# Substitutions in a minibinder against RecX

Target, the regulatory protein RecX from Colwelliaceae: MNKDILHQAISYLARREHTQKELVQKLKNKGFEAEEIDEVIRFLVDNNYQSQFRAAQSIIRNRVSRGYGQFYIQNELKQKGISSDIERLAYQDEPVDWFALVEQTYLKKYGDVAIKDPKDKAKRIRFLQARGFSYDEIASVLSLS

Starting binder, 63 residues: SETFYEYAKRYLLKGEEEDDEEEKDEGEDTEESRAALRPSPELMRELIALLYPLYVEEQAAAQ

Co-folded model of the target and the binder:
């Protein structure tokens, strides 16, 4: 097992949880060979130093705390190689109140500042859409019908 | 010759440096959001323990 790869992977994991795909991509960017990376990844997975479930939980917690909706997080998890089954298990373990979250996100951005005109309303909708909230969630804070 | 503390610190700083470059997210940066990124204390201790035999091996090879 390549010890330089192991050292680098340990330093990544000591900073934060990582998906397997994240580790592989970071290690390839350092110039390491794919077969040697795969051997180290298997070792980390088998000994629970790396966990797709913990990595998913970490991403979800971080994005929720930053005011991101379920579609944003779903796309990020998919891009990082997390299966829909693991995503479902993570939400079952720690459920998220998306309607409370969209309200908190809206209030942090806009406070009590009233919508000035239809152009302002459209900008606010686009902001919440970019954050990955659903139409029903956005409607709940902007009285859309 | 490098102490284990200096050895481990070098790897911890390396990971921190790369994560800083990746954290260009516009989302709210709070203590809660930062805490969500940290590995558990148990995992951190296991990772540090995994570094020690590697350090010992490198010290022996340097002689």
């Amino acid at each position: 097992m390549n010890k330089d790869i192991l050292h680098q992977a340990i330093s990544y994991l000591a900073r934060r949880e990582h998906t397997q795909k994240e580790l592989v991509q970071k290690l390839k960017n350092k110039g390491f060979e794919a077969e040697e990376i795969d051997e180290v990844i298997r070792f980390l997975v088998d000994n629970n130093y790396q966990s797709q479930f913990r990595a998913a939980q970490s991403i979800i917690r971080n994005r929720v705390s930053r005011g991101y909706g379920q579609f944003y997080i779903q796309n990020e998890l998919k891009q990082k190689g997390i299966s829909s089954d693991i995503e479902r298990l993570a939400y079952q373990d720690e459920p998220v109140d998306w309607f409370a979250l969209v309200e908190q996100t809206y209030l942090k951005k806009y406070g009590d500042v009233a919508i000035k005109d239809p152009k302002d309303k459209a900008k606010r909708i686009r902001f919440l859409q970019a954050r990955g909230f659903s139409y029903d969630e956005i409607a709940s804070v902007l009285s859309l019908s | 010759s490098e102490t284990f503390y200096e050895y481990a610190k070098r790897y911890l700083l390396k990971g921190e440096e790369e994560d800083d470059e990746e954290e260009k997210d516009e989302g709210e940066d709070t203590e809660e959001s930062r805490a969500a990124l940290r590995p558990s204390p148990e995992l951190m201790r296991e990772l540090i323990a995994l570094l020690y035999p590697l350090y010992v091996e490198e010290q022996a090879a340097a002689q």

The site combined a hydrophobic patch with a positively charged region. Binder helix 3 laid Leu47, Leu50 and Leu51 across the patch, formed by target Ile10, Leu13, Ala14, Phe43 and Tyr49. Helix 1 met target His7 through Tyr7 and Tyr11, and its aspartates paired with target Arg15, Arg16, Lys26, Arg63 and Arg66. Helix 2 rested along the target helix bearing Asn62 and Arg66.

All structures and outcomes here were computed predictions, unchecked by experiment. Each trial was built on and compared with the parent, the best design up to that point.

## Trial 1

Following substitution of tyrosine 7 to tryptophan, leucine 12 to tyrosine and leucine 51 to phenylalanine, the complex was predicted to be less stable. Phe51 reached target His7 as well as Ile10, but Trp7 lost the hydrogen bond and packing that tyrosine had made with His7, and Tyr12 left target Ala14. Helix 1 seemed to have loosened, though no single substitution could be blamed. The parent was kept.

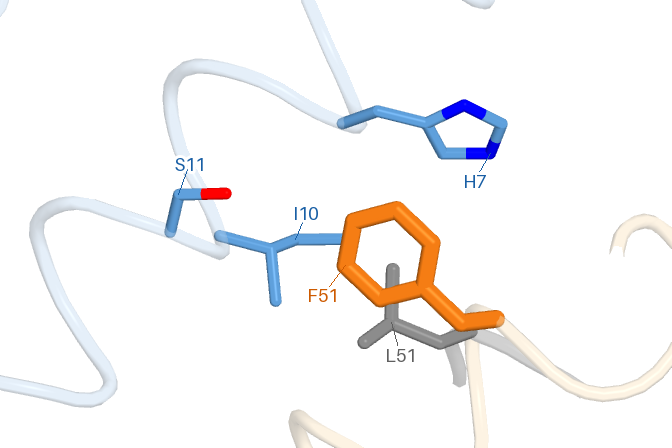
Leucine 51 (gray) to phenylalanine (orange), with target His7, Ile10 and Ser11 in blue. Here and below, any dashes link polar atoms that lie close in one sampled model; the text goes by what most predictions agree on, which may be fewer bonds.

## Trial 2

Changing glutamate 16 to glutamine was expected to leave binding about the same. The helix 1 glutamate had no lasting partner, whereas glutamine lay against target Arg15. That contact brought no evident benefit, and the substitution was dropped.

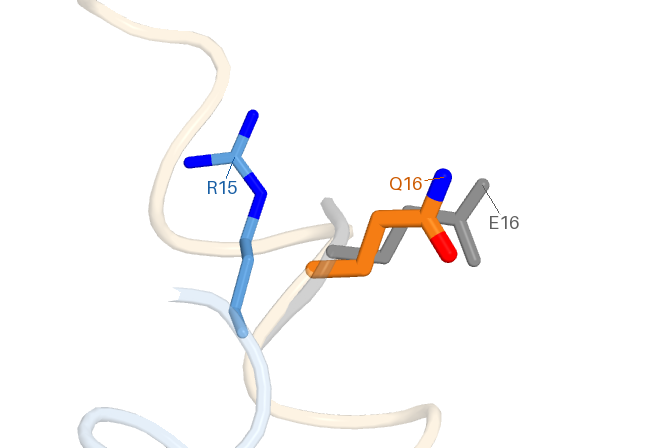
Glutamate 16 to glutamine, with target Arg15.

## Trial 3

For the glycine 15 to tyrosine variant, predicted affinity held steady. Glycine, in helix 1, had only grazed target Ser11 and Arg15, and the ring found no consistent contact, so its bulk apparently went unused. The parent stayed.

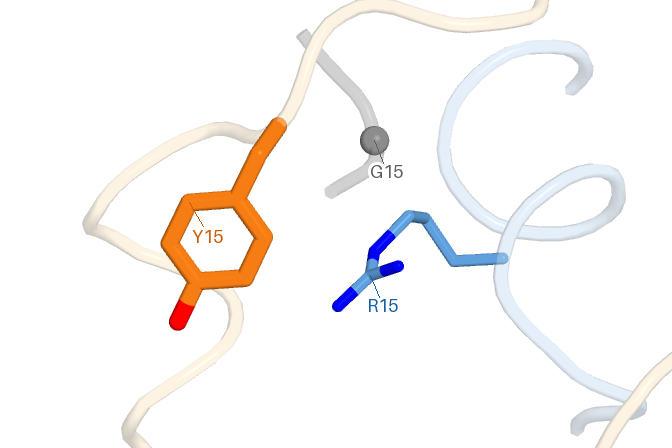
Glycine 15 to tyrosine, with target Arg15 and the old binder overlaid on the new pose.

## Trial 4

Leucine 50 to isoleucine rendered the modelled binder less potent at binding. This helix 3 residue kept target Ile10 and Tyr49 but exchanged Phe43 for Leu6. Branching nearer the backbone may have denied it the shape needed to reach Phe43. Leucine was retained.

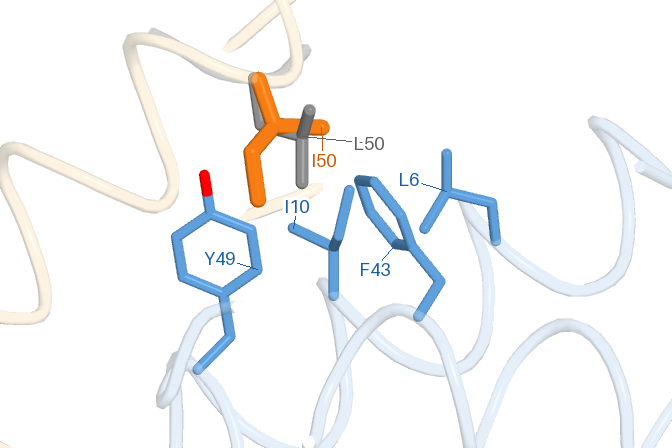
Leucine 50 to isoleucine, with target Leu6, Ile10, Phe43 and Tyr49.

## Trial 5

Tyrosine 11 to isoleucine, glycine 15 to alanine and glutamate 28 to asparagine together were predicted to improve binding. Ile11 stayed against target His7, without the tyrosine's hydrogen bonds. Ala15 settled onto target Ser11 and Tyr12, suggesting that a methyl group filled a small gap. In the loop, Glu28 had simply leaned on target Lys108, while Asn28 hydrogen bonded to it and to the backbone of target Arg66. The contributions could not be separated, and all three substitutions entered the new parent.

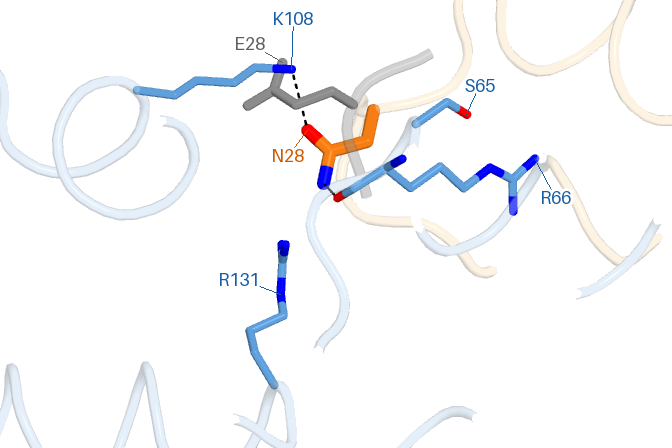
Glutamate 28 to asparagine, with target Ser65, Arg66, Lys108 and Arg131.

## Trial 6

After aspartate 19 to glutamate, leucine 51 to glycine and glutamate 58 to histidine, the computed complex was about equally stable. Position 19 lost its salt bridges to target Arg15 and Arg16, and Gly51 gave up most of the contact with target Ile10. New hydrogen bonds, from His58 to target Asp4 and between the backbones of binder Leu37 and target Glu17, may have compensated. None of the substitutions was kept.

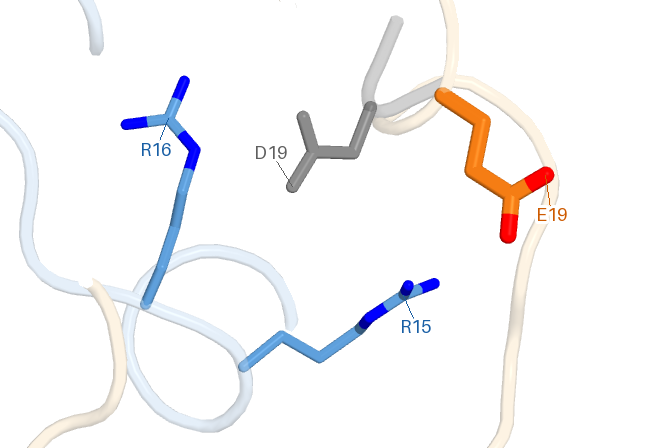
Aspartate 19 to glutamate, with target Arg15 and Arg16.

## Trial 7

Introducing tyrosine 5 to glutamate was predicted to make binding no different. Neither side chain engaged the target steadily from this spot early in helix 1, which likely explained the indifference. The parent was unchanged.

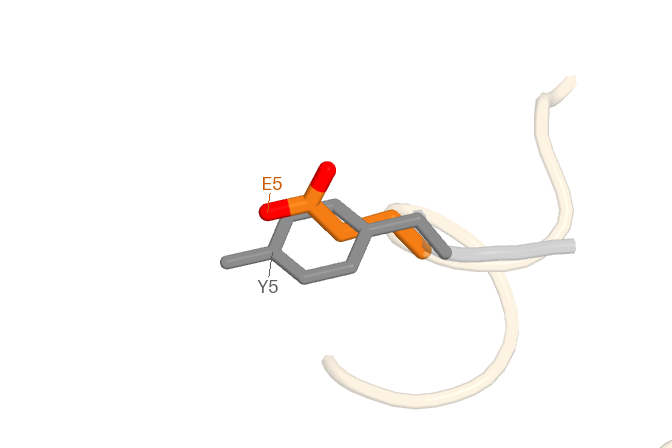
Tyrosine 5 to glutamate, with no target residue near enough to draw.

## Trial 8

For the variant with alanine 15 to serine, glutamate 46 to asparagine and leucine 54 to histidine, predicted affinity declined. Asn46 still met target Tyr49, but Ser15 left target Tyr12 and only brushed Ser11, while His54 lost the leucine's hold on target Lys3 and Leu6. Binder Tyr7 and Ile11 also came away from target His7. More polar side chains may have suited these packing sites poorly, and the set was discarded.

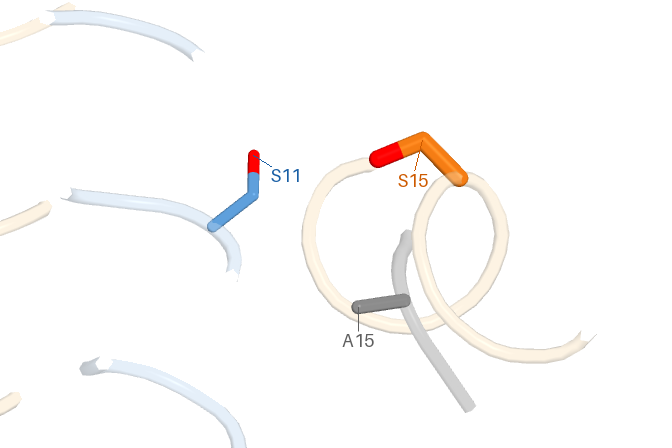
Alanine 15 to serine, with target Ser11 and the old binder superposed on the new pose.

## Trial 9

Glutamate 18 to aspartate, asparagine 28 to glutamate and glutamate 46 to phenylalanine rendered the design a less potent binder in the prediction. The shorter Asp18 kept the salt bridge from helix 1 to target Lys30 but no longer reached target Tyr12. Glu28 paired with target Lys108 and lost the hydrogen bond to the Arg66 backbone. Phe46 lay on target Tyr49 as glutamate had. Either loss could have mattered, and the parent stood.

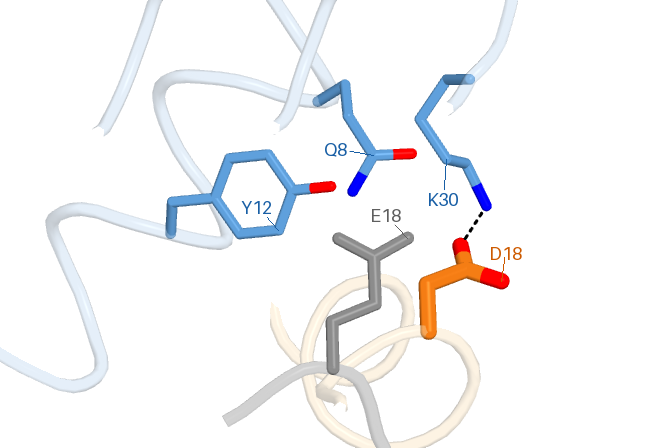
Glutamate 18 to aspartate, with target Gln8, Tyr12 and Lys30 and the old binder overlaid on the new pose.

## Trial 10

Isoleucine 11 to leucine, glutamate 18 to leucine and leucine 50 to tyrosine were expected to impair binding severely. The binder could not be placed reliably, so its new contacts were unknown. Leu18 could not have reproduced the polar bonds to target Tyr12 and Lys30, and Tyr50 may have crowded the hydrophobic patch, but the cause remained open. The variant was rejected.

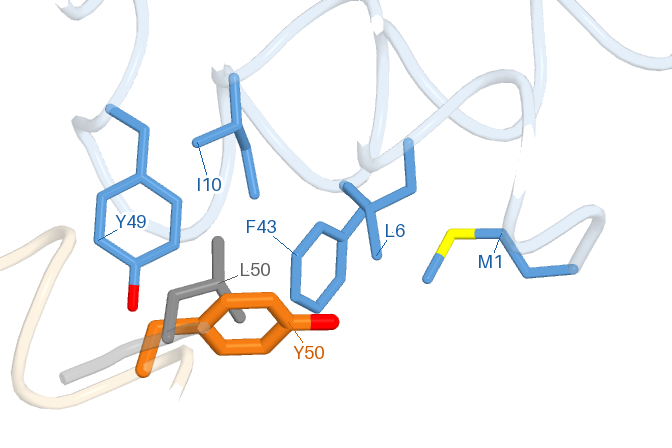
Leucine 50 to tyrosine, with target Met1, Leu6, Ile10, Phe43 and Tyr49.

## Trial 11

Following alanine 15 to methionine, glutamate 18 to methionine and leucine 50 to glutamine, the modelled complex was less stable. Both methionines made backbone hydrogen bonds with target Arg15, but their positions lost target Tyr12, and the salt bridge to Lys30 disappeared. Gln50 hydrogen bonded to target Tyr49 while leaving Ile10 and Phe43. The new polar contacts apparently did not repay these losses, so the parent was kept.

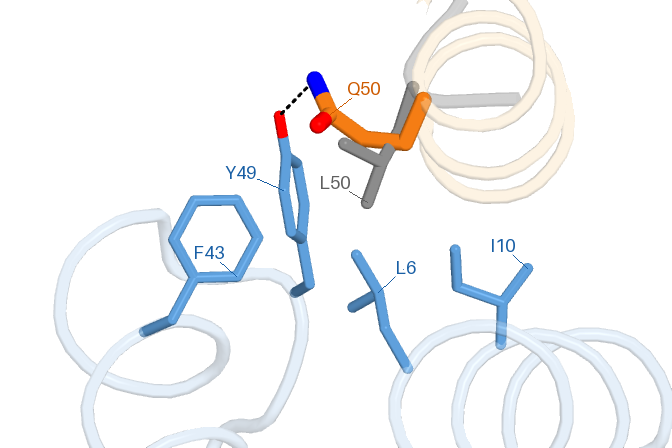
Leucine 50 to glutamine, with target Leu6, Ile10, Phe43 and Tyr49.

## Trial 12

Changing leucine 47 to tyrosine was expected to make binding neither tighter nor weaker. From helix 3, the ring covered the same target residues, Ile10, Leu13, Ala14 and Tyr49, and added a hydrogen bond to the Tyr49 backbone, while binder Leu43 lost touch with that residue. The patch seemed to accept a larger side chain without rewarding it. Leucine stayed.

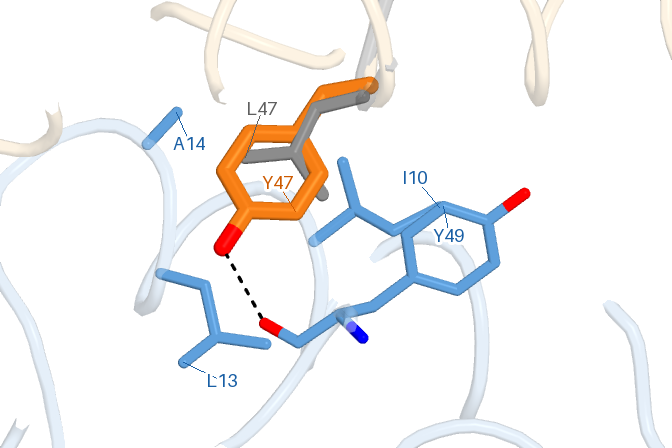
Leucine 47 to tyrosine, with target Ile10, Leu13, Ala14 and Tyr49.

## Trial 13

For the variant combining alanine 15 to aspartate, asparagine 28 to glutamate and glutamate 46 to phenylalanine, computed affinity fell. Asp15 lost the alanine's seat on target Ser11 and Tyr12, Glu28 again paired with target Lys108 without holding Arg66, and Phe46 remained on target Tyr49. The last two substitutions had also appeared in trial 9, which cast suspicion on the pair without isolating either. Nothing was carried forward.

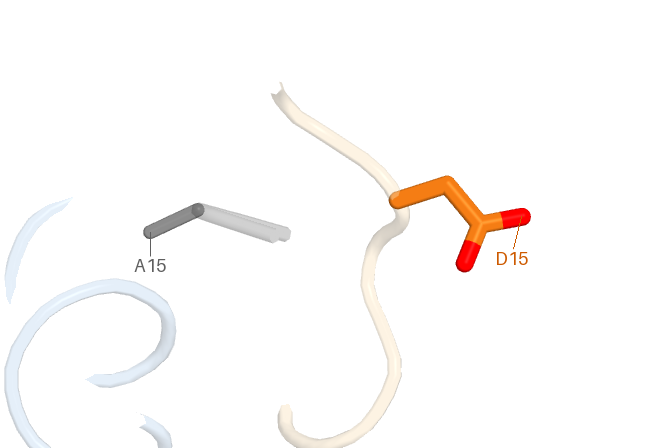
Alanine 15 to aspartate, with the old binder superposed on the new pose and no target residue near enough to draw.

## Trial 14

Serine 33 to alanine left the modelled binder neither more nor less potent at binding. This helix 2 position kept its backbone hydrogen bond with target Asn62 and gained contact with target Arg66. The serine hydroxyl appeared dispensable, but removing it offered no advantage, and the parent remained.

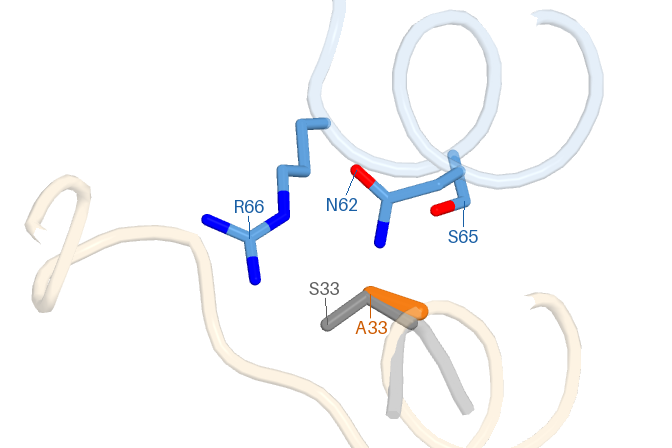
Serine 33 to alanine, with target Asn62, Ser65 and Arg66.

## Trial 15

Leucine 47 to alanine was predicted to impair binding greatly. Alanine still touched target Ala14 and made a backbone hydrogen bond with Tyr49, but the packing against target Ile10, Leu13 and Tyr49 was gone. This lone substitution suggested that Leu47 anchored helix 3 by filling the hydrophobic patch. It was not adopted.

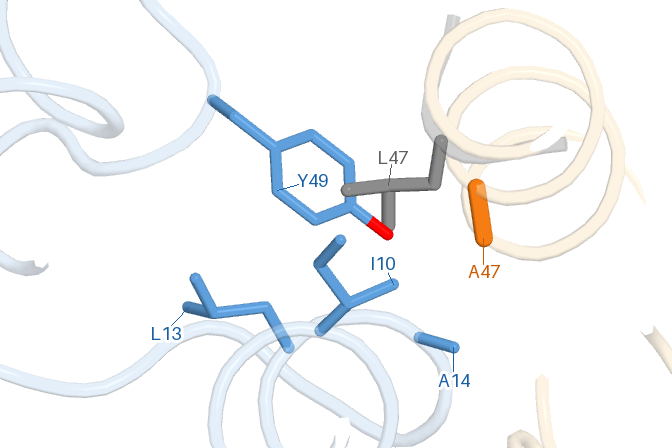
Leucine 47 to alanine, with target Ile10, Leu13, Ala14 and Tyr49.

## Trial 16

Following leucine 47 to valine, the complex was predicted to be far less stable. No trustworthy binding arrangement emerged, so contacts could not be compared. With tyrosine tolerated and alanine not, the likeliest reading was that position 47 needed reach as well as hydrophobicity. Leucine was again retained.

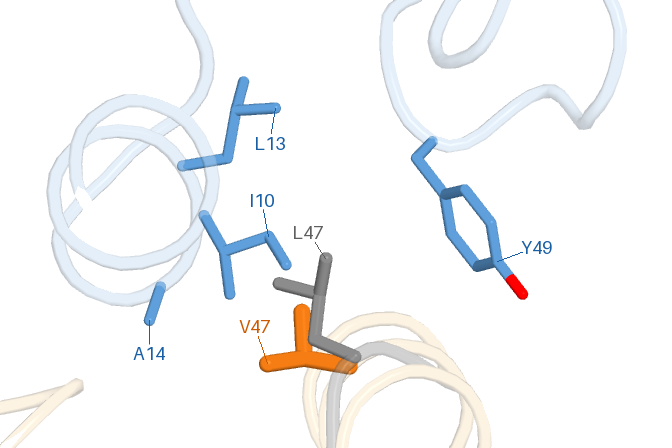
Leucine 47 to valine, with target Ile10, Leu13, Ala14 and Tyr49.

## Trial 17

Introducing glutamate 16 to alanine was expected to make binding tighter. In this parent Glu16 rested against target Arg15, which alanine hardly reached. Elsewhere, binder Asn28 exchanged its hydrogen bond to target Lys108 for one to Asn62, binder Ser33 and Glu57 gained packing with target Arg66 and Lys3 respectively, and binder Asp25 lost its hydrogen bond to target Tyr68. These shifts did not clearly explain the gain, though alanine may have steadied a very acidic stretch of helix 1. The variant became the parent.

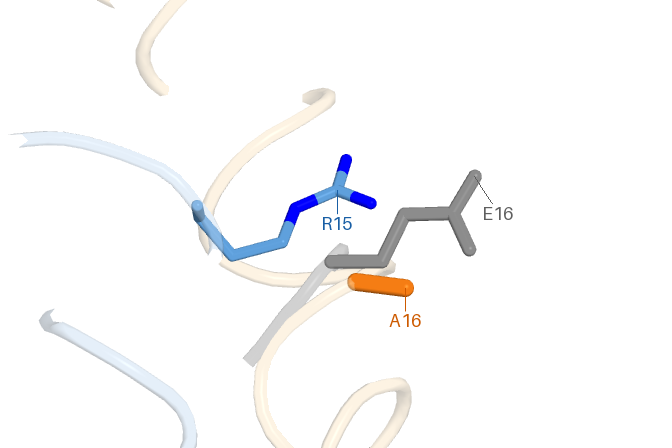
Glutamate 16 to alanine, with target Arg15.

## Trial 18

For the serine 33 to aspartate variant, predicted affinity improved. The residue's contacts with target Asn62 and Arg66 were unchanged. Since alanine had been neutral here, negative charge near the target's arginines may have helped, although Asp33 formed no salt bridge. Binder Leu37 also gained a backbone hydrogen bond with target Glu17, binder Pro39 met target Arg16, and binder Glu22 no longer sat close to the like charge of target Glu22. The substitution was kept.

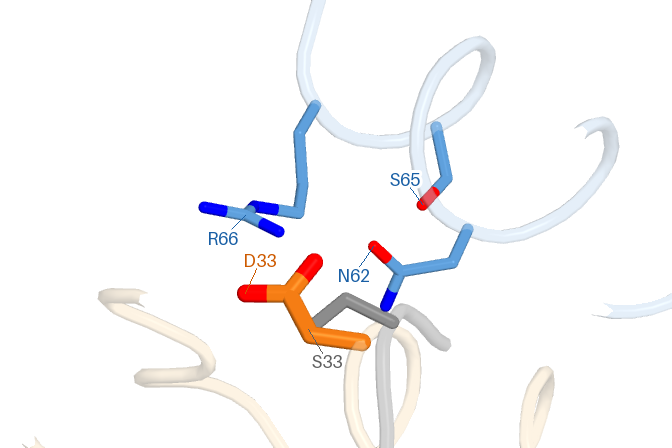
Serine 33 to aspartate, with target Asn62, Ser65 and Arg66.

## The final design

The best design came from trial 18 and was predicted to bind far better than the start. It carried tyrosine 11 to isoleucine, glycine 15 to alanine, glutamate 16 to alanine, glutamate 28 to asparagine and serine 33 to aspartate, and its interface was modelled with confidence.

Final binder: SETFYEYAKRILLKAAEEDDEEEKDEGNDTEEDRAALRPSPELMRELIALLYPLYVEEQAAAQ

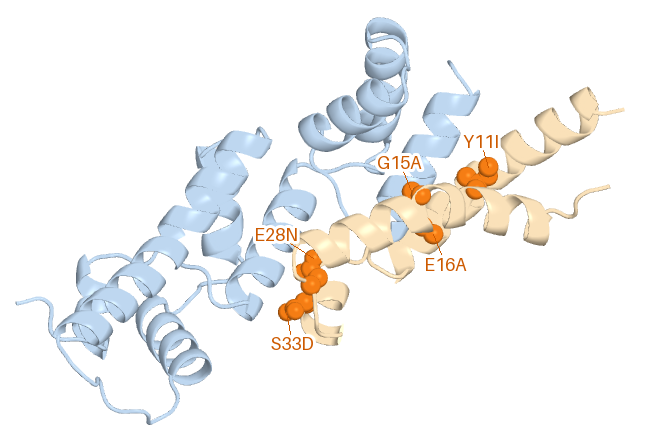
The final complex, with the target pale blue, the binder pale orange and side chains that differ from the start as orange spheres.

## What this target wants from a binder

The predictions favored a well-filled hydrophobic patch around target Ile10, Leu13, Ala14, Phe43 and Tyr49. Binder position 47 was the clearest anchor: leucine or tyrosine served, while shortening to valine or alanine was very costly. Position 50 did best with leucine, and even isoleucine fell short.

Along helix 1, they favored alanine at 16. Evidence from combined substitutions, and therefore less certain, also supported Tyr7 against target His7, Ala15 against target Ser11 and Tyr12, and a glutamate at 18 long enough to join target Tyr12 and Lys30. Similar evidence supported Leu54 in helix 3.

Beside target Asn62 and Arg66, the predictions favored aspartate at binder position 33 and, tentatively, asparagine at 28. Added negative charge was no general remedy, since variants that introduced Asp15 or restored Glu28 fared worse. The changes to avoid were those that shortened the anchor or traded established nonpolar packing for polar side chains.